The target is a transcriptional repressor from Microbacteriaceae, or possibly one domain of it.

Target sequence: MRLTPTRGHDRLEFGPQRFQNRRMPTLQTRTVLATLARLGHASNLELHDALVDQLPDLSLQSVHRITARLLERGQIGSVPSDGRGAILDTRPEPHDHFVCTKCGGIVDITIPPSALDAIQAQLGTHLASDGLVVRGTCAVCRTAATSPATPAAEYPPKDS

Starting minibinder sequence: MPYEIRRVRVKVKGKEVPAYAMRFWDERKGKYGYMLGYKDDEPIEDDYSDEELAEIFERARNQ

Modelled complex:
């Protein structure tokens, strides 16, 4: 059973903020948050591309600045990436992820406690509390690779 | 969609500048809120009242 973090014991919440008066997010920050919530997981480049119709004057550099501040404040999370840039996560709390190495799809998962116990027993230590990343080939990509008469190599429609 | 955005032009300190006008649902107050955003998230201070922000958005929405 994991212990609840102690707040205020070392200035975690108010130390990094240091009298900052952050009463309201900007229009751009609200829009970035809403867009990430729709996507679930996205790189800064993907966020920028998804924002172009609503906020055509928002630069990629500004998207980076906004998401960095949201990460610092604990309002969003991230997933370690093998490629360029961090993958932002609308959920700020630590949790586990599966990443497909073929298509880059990211799925929230929960690794069972028994599997965690087994891994920790093998290593002789505990795992970090920021979540695990499991990589492999997702079911869609595995099925596409084994189809004898592959349809036009398309995923299901992307329209929302 | 929890918000709507329109492109507008507004005056700030005597200059007309492009901006974004947003209407969002404010759950704490149980009513709509309104705000402006400026190019590339520039930290421009304006002095519009809540009523003026609503008028700016609604005028743009009806165009």
């Amino acid at each position: 059973m994991r212990l609840t973090p102690t707040r205020g014991h070392d200035r975690l919440e108010f130390g990094p903020q240091r009298f900052q008066n952050r009463r309201m997010p900007t229009l751009q920050t609200r829009t970035v948050l809403a867009t990430l919530a729709r996507l679930g997981h996205a790189s800064n480049l993907e966020l920028h591309d998804a924002l172009v119709d609503q906020l055509p004057d928002l630069s990629l550099q500004s998207v980076h600045r906004i998401t960095a501040r949201l990460l610092e404040r604990g309002q969003i999370g991230s997933v370690p990436s093998d490629g360029r840039g961090a993958i932002l996560d609308t959920r700020p709390e630590p949790h586990d992820h599966f990443v497909c190495t073929k298509c880059g799809g990211i799925v929230d998962i929960t690794i069972p406690p028994s599997a965690l116990d087994a891994i920790q027993a093998q290593l002789g230590t505990h795992l970090a509390s920021d979540g695990l990343v499991v990589r492999g080939t997702c079911a869609v990509c595995r099925t596409a690779a084994t189809s004898p008469a592959t349809p036009a190599a398309e995923y299901p429609p992307k329209d929302s | 969609m929890p918000y709507e955005i329109r492109r507008v032009r507004v005056k700030v300190k005597g200059k007309e500048v492009p901006a974004y006008a947003m209407r969002f649902w404010d759950e704490r107050k149980g009513k709509y809120g309104y705000m402006l955003g400026y190019k590339d998230d520039e930290p421009i201070e304006d002095d519009y009242s809540d009523e003026e922000l609503a008028e700016i958005f609604e005028r743009a929405r009806n165009q």

Every structure and effect described here is computed, with outcomes drawn from comparing predicted interfaces rather than from measurements.

What does G37S do in the binder's third strand?

Prediction: The modelled interface deteriorates sharply. In the parent, which is the best design so far, G37 only grazes target L27 and Q28. The mutant docks differently, with S37 against target R65. Glycine has no side chain, so the original fit may leave no room for even a serine.

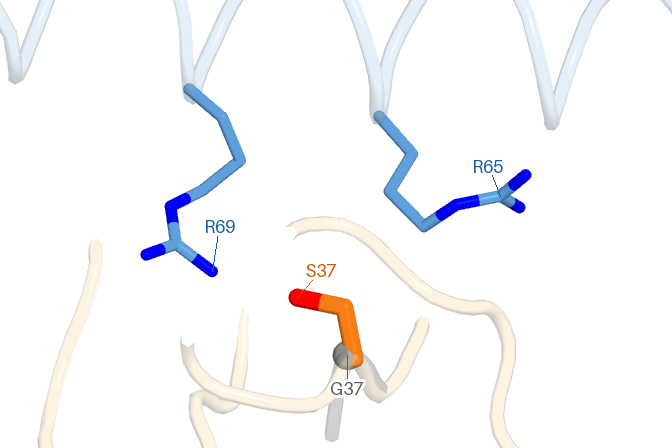
G37S near target R65 and R69, with the parent laid onto the mutant's pose, the old residue in gray, the new in orange and the target's residues in blue. Only one of the repeated predictions is pictured each time, with dashes for its possible hydrogen bonds; the text goes by what most predictions agree on, which may be fewer bonds.

How does the parent respond to F24W and D41Q together?

Prediction: The pair is predicted to impair binding severely. Binder F24, in the second strand, rests against target R30, while the loop residue D41 hydrogen-bonds to target T26 and packs against T26 and Q28. The mutant has no reliable placement on the target. Both side chains grow and one loses its charge, so either could be responsible.

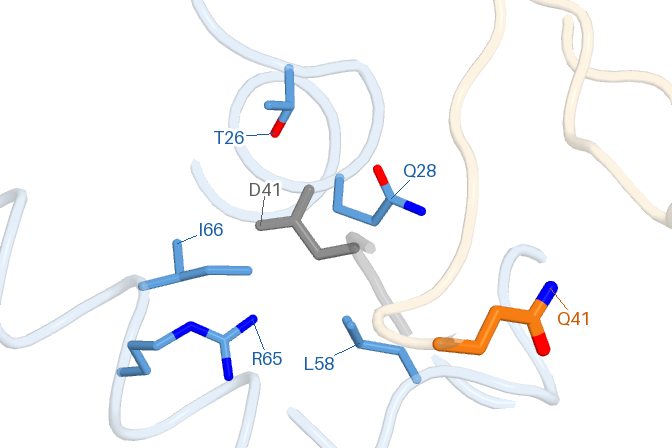
D41Q near target T26, Q28 and R65, with the mutant laid onto the parent's pose.

What happens with Y20V, in the second strand?

Prediction: The result is a large predicted loss. Binder Y20 lies against target L27, L55 and P56 and hydrogen-bonds to D57, including its backbone. With valine, the docking becomes uncertain. A short, nonpolar side chain probably cannot span this patch, and it has no hydrogen-bonding group to offer.

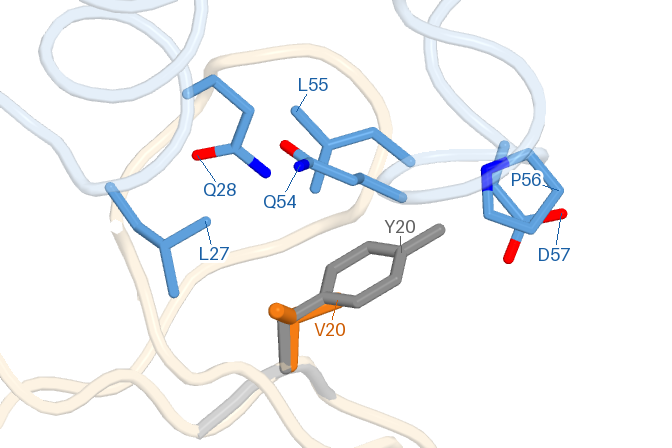
Y20V near target L27, L55, P56 and D57, shown in the parent's pose.

What if F24W is paired with K39H?

Prediction: The modelled interface is far worse. In the parent, F24 meets target R30, and the loop residue K39 lies against target D57, where a positive charge is a natural partner. Histidine is shorter and mostly neutral. No dependable pose emerges, and the two mutations cannot be judged separately here.

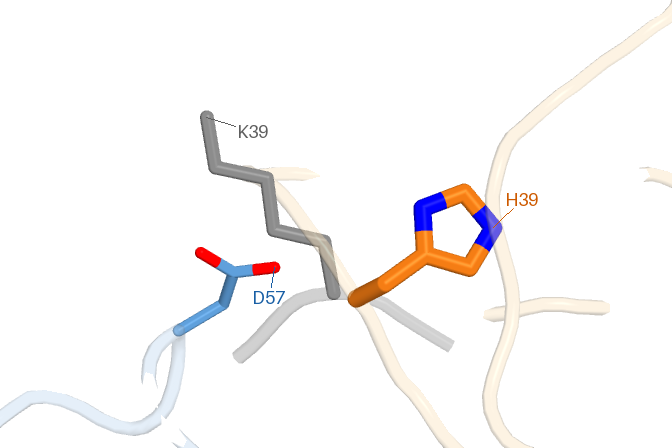
K39H beside target D57, shown in the parent's pose.

How does A21P play out in the second strand?

Prediction: It is expected to impair binding greatly. Binder A21 only brushes target L27, yet the mutant finds no convincing position on the target. Proline restricts the backbone and lacks the amide hydrogen used in strand pairing, so it may distort the strand that presents Y20 and M22.

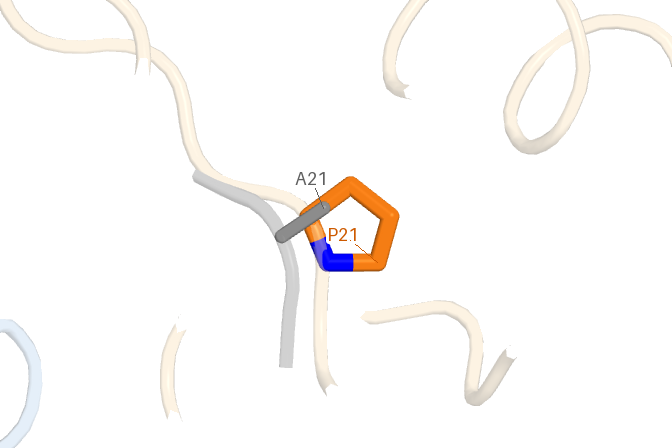
A21P in the parent's pose, with no target residue close enough to draw.

What is the effect of D41Y in the binder's loop?

Prediction: A steep predicted loss follows. D41 offers a compact carboxylate to the hydroxyl of target T26 and fits against Q28. Tyrosine replaces it with a large, neutral ring, and the complex can no longer be modelled with confidence. The site seems to suit a short hydrogen-bond acceptor.

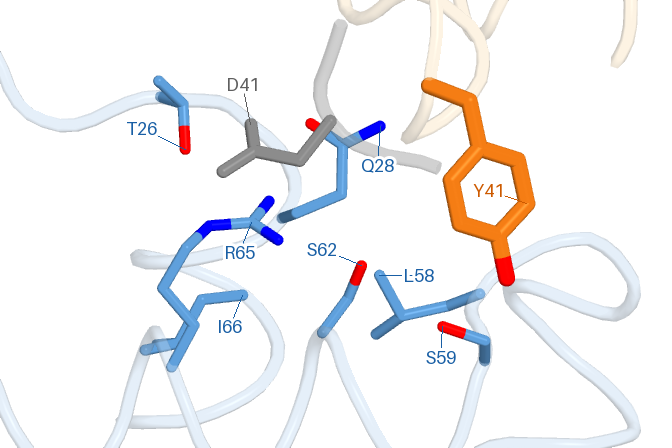
D41Y near target T26, Q28, S62 and R65, shown in the parent's pose.

Where does Y20D take the design?

Prediction: The modelled interface deteriorates badly. Aspartate gives up the ring that covers target L27, L55 and P56, and would bring a negative charge close to target D57. As with valine, the pose is unresolved, which suggests that both substitutes lack tyrosine's reach.

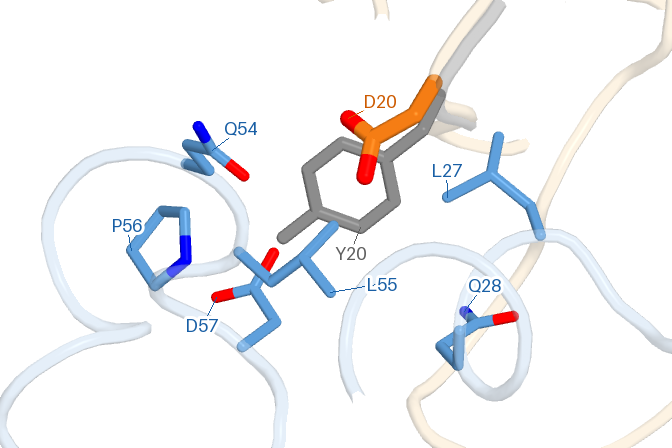
Y20D near target L27, L55, P56 and D57, shown in the parent's pose.

What comes of combining I5P and D40E?

Prediction: Together they are predicted to impair binding heavily. Binder I5, in the first strand, packs against target T31. D40, in the loop, hydrogen-bonds to target S59, including its backbone, and to S62. The mutant has no trustworthy pose. Proline could disturb the strand, or the longer glutamate could overshoot the serines.

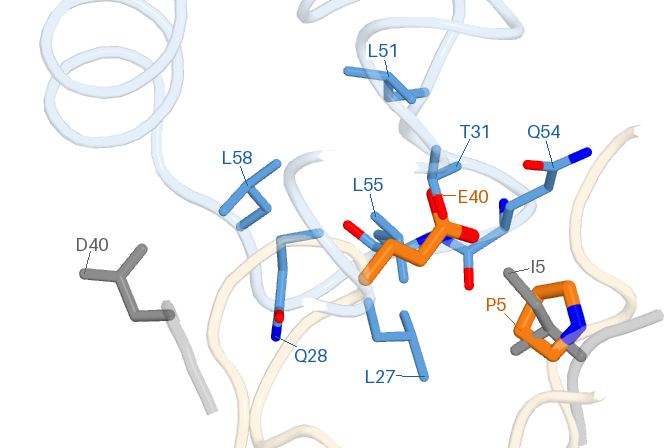
D40E and I5P near target Q28, T31 and L58, shown in the parent's pose.

How does L36Y fare in the third strand?

Prediction: It brings a major predicted loss. Binder L36 makes only glancing contact with target L27, and the tyrosine mutant cannot be placed reliably. So little contact does not explain the result, though the larger ring might upset the binder's own packing.

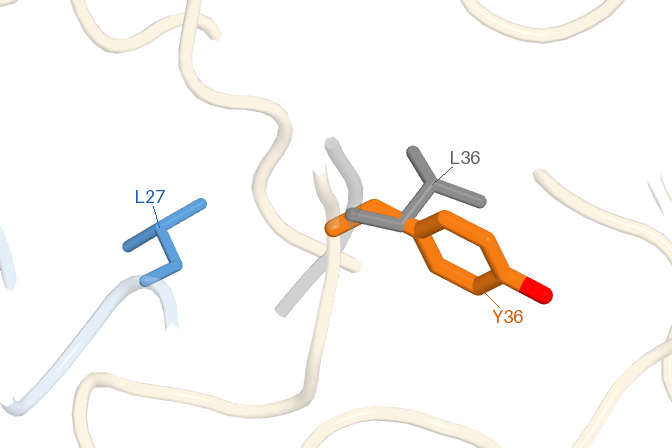
L36Y near target L27, shown in the parent's pose.

What does F24W do on its own?

Prediction: The modelled interface again deteriorates sharply. The phenylalanine fits against target R30, whereas tryptophan leaves the docking in doubt, perhaps because its double ring is too bulky. This mutation could account for both earlier losses that included it, so they say little about D41Q or K39H.

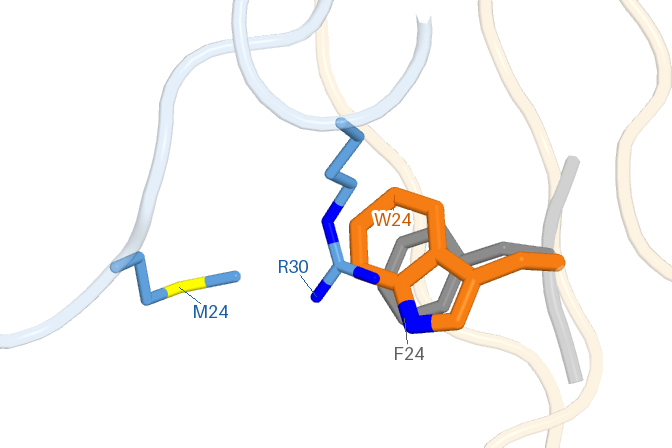
F24W near target M24 and R30, shown in the parent's pose.

And what about Y20F?

Prediction: This too is a large predicted loss. Phenylalanine keeps a ring that could cover target L27, L55 and P56, but lacks the hydroxyl for bonding to D57, and no credible pose results. Taken with valine and aspartate, it suggests that position 20 needs a polar tip held at the end of a ring.

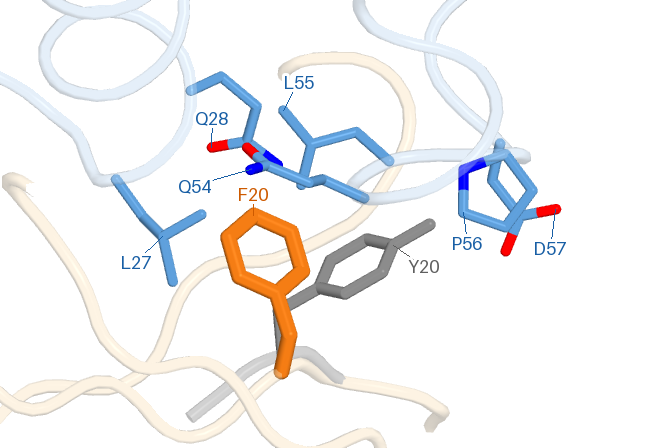
Y20F near target L27, L55, P56 and D57, shown in the parent's pose.

What changes with D40L in the loop?

Prediction: Binding is predicted to suffer greatly. Leucine is branched much like aspartate, but its side chain cannot hydrogen-bond to target S59 or S62. The mutant has no well-defined pose, consistent with this polar patch needing a polar partner.

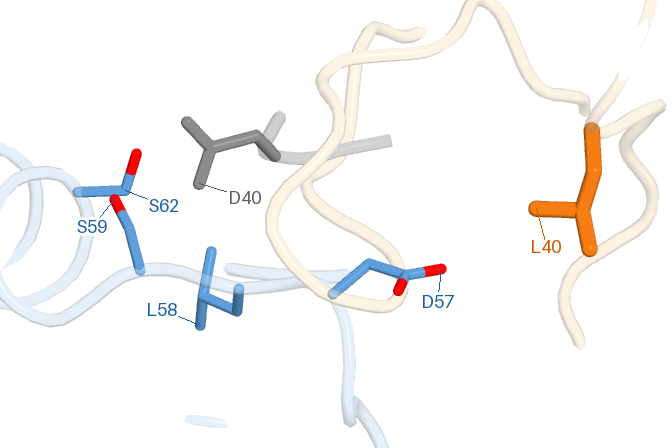
D40L near target D57, L58, S59 and S62, shown in the parent's pose.

How do the loop mutations K39E and D41N work out together?

Prediction: The modelled interface deteriorates, though less drastically. The parent has K39 against target D57 and D41 at T26 and Q28. The mutant docks another way: E39 forms a salt bridge with target R69 and backbone hydrogen bonds with R69 and R73, while N41 packs against R69. Reversing the charge at position 39 may steer the loop toward these arginines, but neither mutation is tested alone.

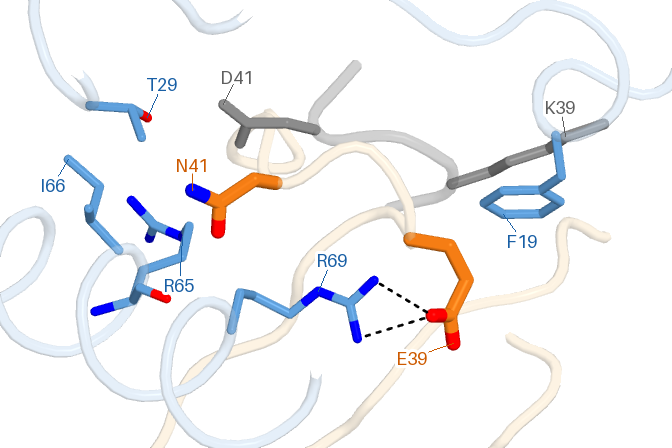
D41N and K39E near target R65, I66 and R69, with the parent laid onto the mutant's pose.

What happens when A21L and M35Q alter the second and third strands?

Prediction: The pair is predicted to improve binding. Binder M35 packs against target L27 and R30. Q35 keeps the L27 contact and hydrogen-bonds to R30 and the backbone of P25, while L21, like the alanine, just skims L27.

Elsewhere, binder D40 gains a backbone hydrogen bond to target Q28, and D41 meets target I66. D40 loses its hydrogen bonds to S59, and Y20 its bond to the D57 backbone. Glutamine plausibly helps by adding a polar tip to a side chain of similar length, although its share is not isolated. Both mutations are carried into the new parent.

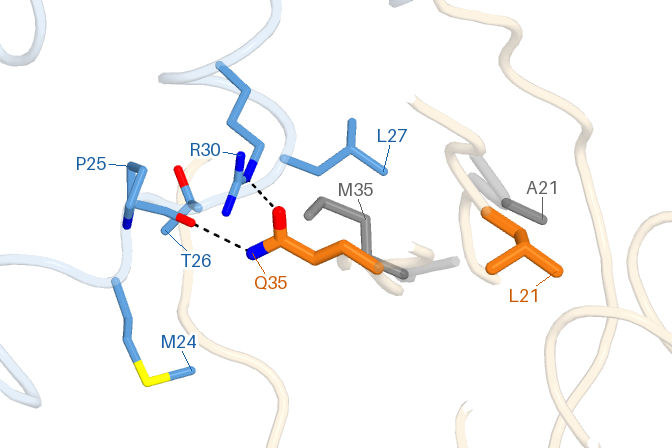
M35Q and A21L with target P25, T26, L27 and R30.

What does the loop mutation D46F do to this parent?

Prediction: The modelled interface improves. Neither aspartate nor phenylalanine at position 46 makes lasting contact with the target, but the pose shifts. Binder R7 now hydrogen-bonds to the backbone of target D53, Y20 recovers its bond to the D57 backbone, and the backbone of K39 bonds to Q28. In exchange, K39 leaves D57, D40 loses its bond to Q28, and D41 leaves I66. The effect appears indirect, and the contacts do not reveal its cause. D46F joins the parent.

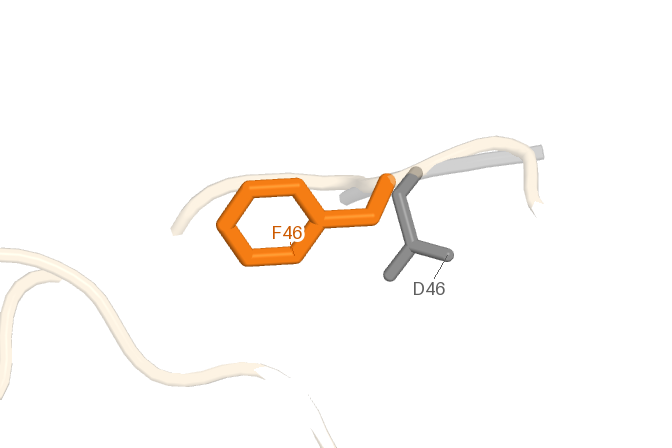
D46F, with the parent laid onto the mutant's pose and no target residue close enough to draw.

What follows from adding M22S and E45M?

Prediction: The outcome is a large predicted loss. Binder M22, in the second strand, packs against target L27, R30 and T31. The mutant docks differently, with S22 only grazing target G74. Loop position 45 has no persistent target contact before or after. Losing methionine's long, nonpolar surface is the likelier cause, but E45M could act indirectly.

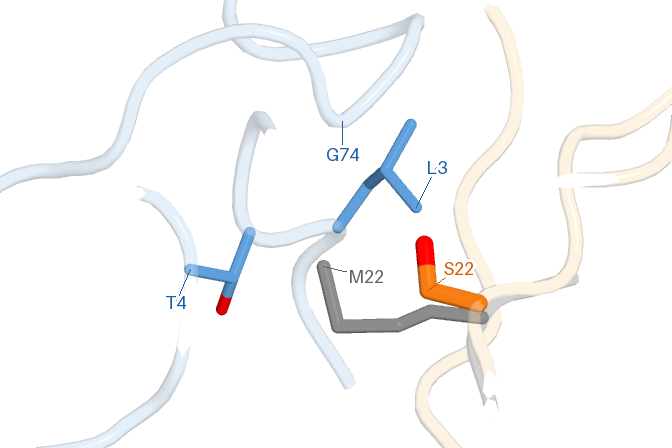
M22S near target L3, T4 and G74, with the parent laid onto the mutant's pose.

How does P43D affect the design?

Prediction: The modelled interface is about as good as before. The loop residue P43 lightly touches target F19, whereas D43 forms a salt bridge with target R23. Meanwhile, binder D40 stops packing against target D57. The changes may offset each other, or an exposed salt bridge may simply add little. The parent stays as it is.

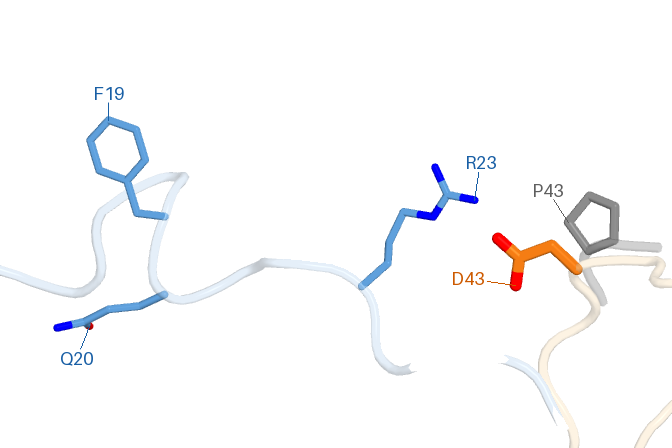
P43D with target F19, Q20 and R23.

The best design overall carries A21L, M35Q and D46F. It is predicted to bind better than the starting design, and its interface is modelled with confidence.

Final sequence: MPYEIRRVRVKVKGKEVPAYLMRFWDERKGKYGYQLGYKDDEPIEFDYSDEELAEIFERARNQ

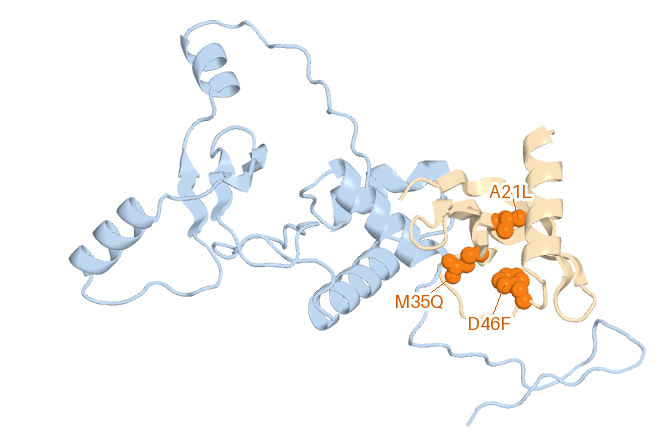
The whole final complex, with the target in pale blue, the binder in pale orange and the side chains that differ from the start as orange spheres.

For this target, the predictions favor a binder that covers the surface around L27 and meets the nearby polar groups with closely fitted side chains. Binder position 20 wants tyrosine, with its ring on target L27, L55 and P56 and its hydroxyl available to D57. Position 24 prefers phenylalanine to tryptophan against target R30. On evidence from paired mutations, position 22 suits a long, nonpolar side chain over target L27, R30 and T31, and position 35 suits glutamine, which reaches R30 and the P25 backbone.

In the binder's loop, the predictions favor short, polar side chains: D40 bonds to target S59 and S62 in the final model, and D41 to T26. The backbone of binder K39 holds target Q28. Binder Y3, against target T31, A34 and Q54, and R7, at D53 and P56, complete the interface, although neither is varied here. Away from direct contact, phenylalanine is favored over aspartate at position 46.

The predictions argue against proline in the strands, leucine at position 40 and tyrosine at 41. They also disfavor tyrosine at 36 and serine at 37, even though the original residues there scarcely reach the target. New salt bridges to the target's arginines bring no predicted gain in the mutants that form them.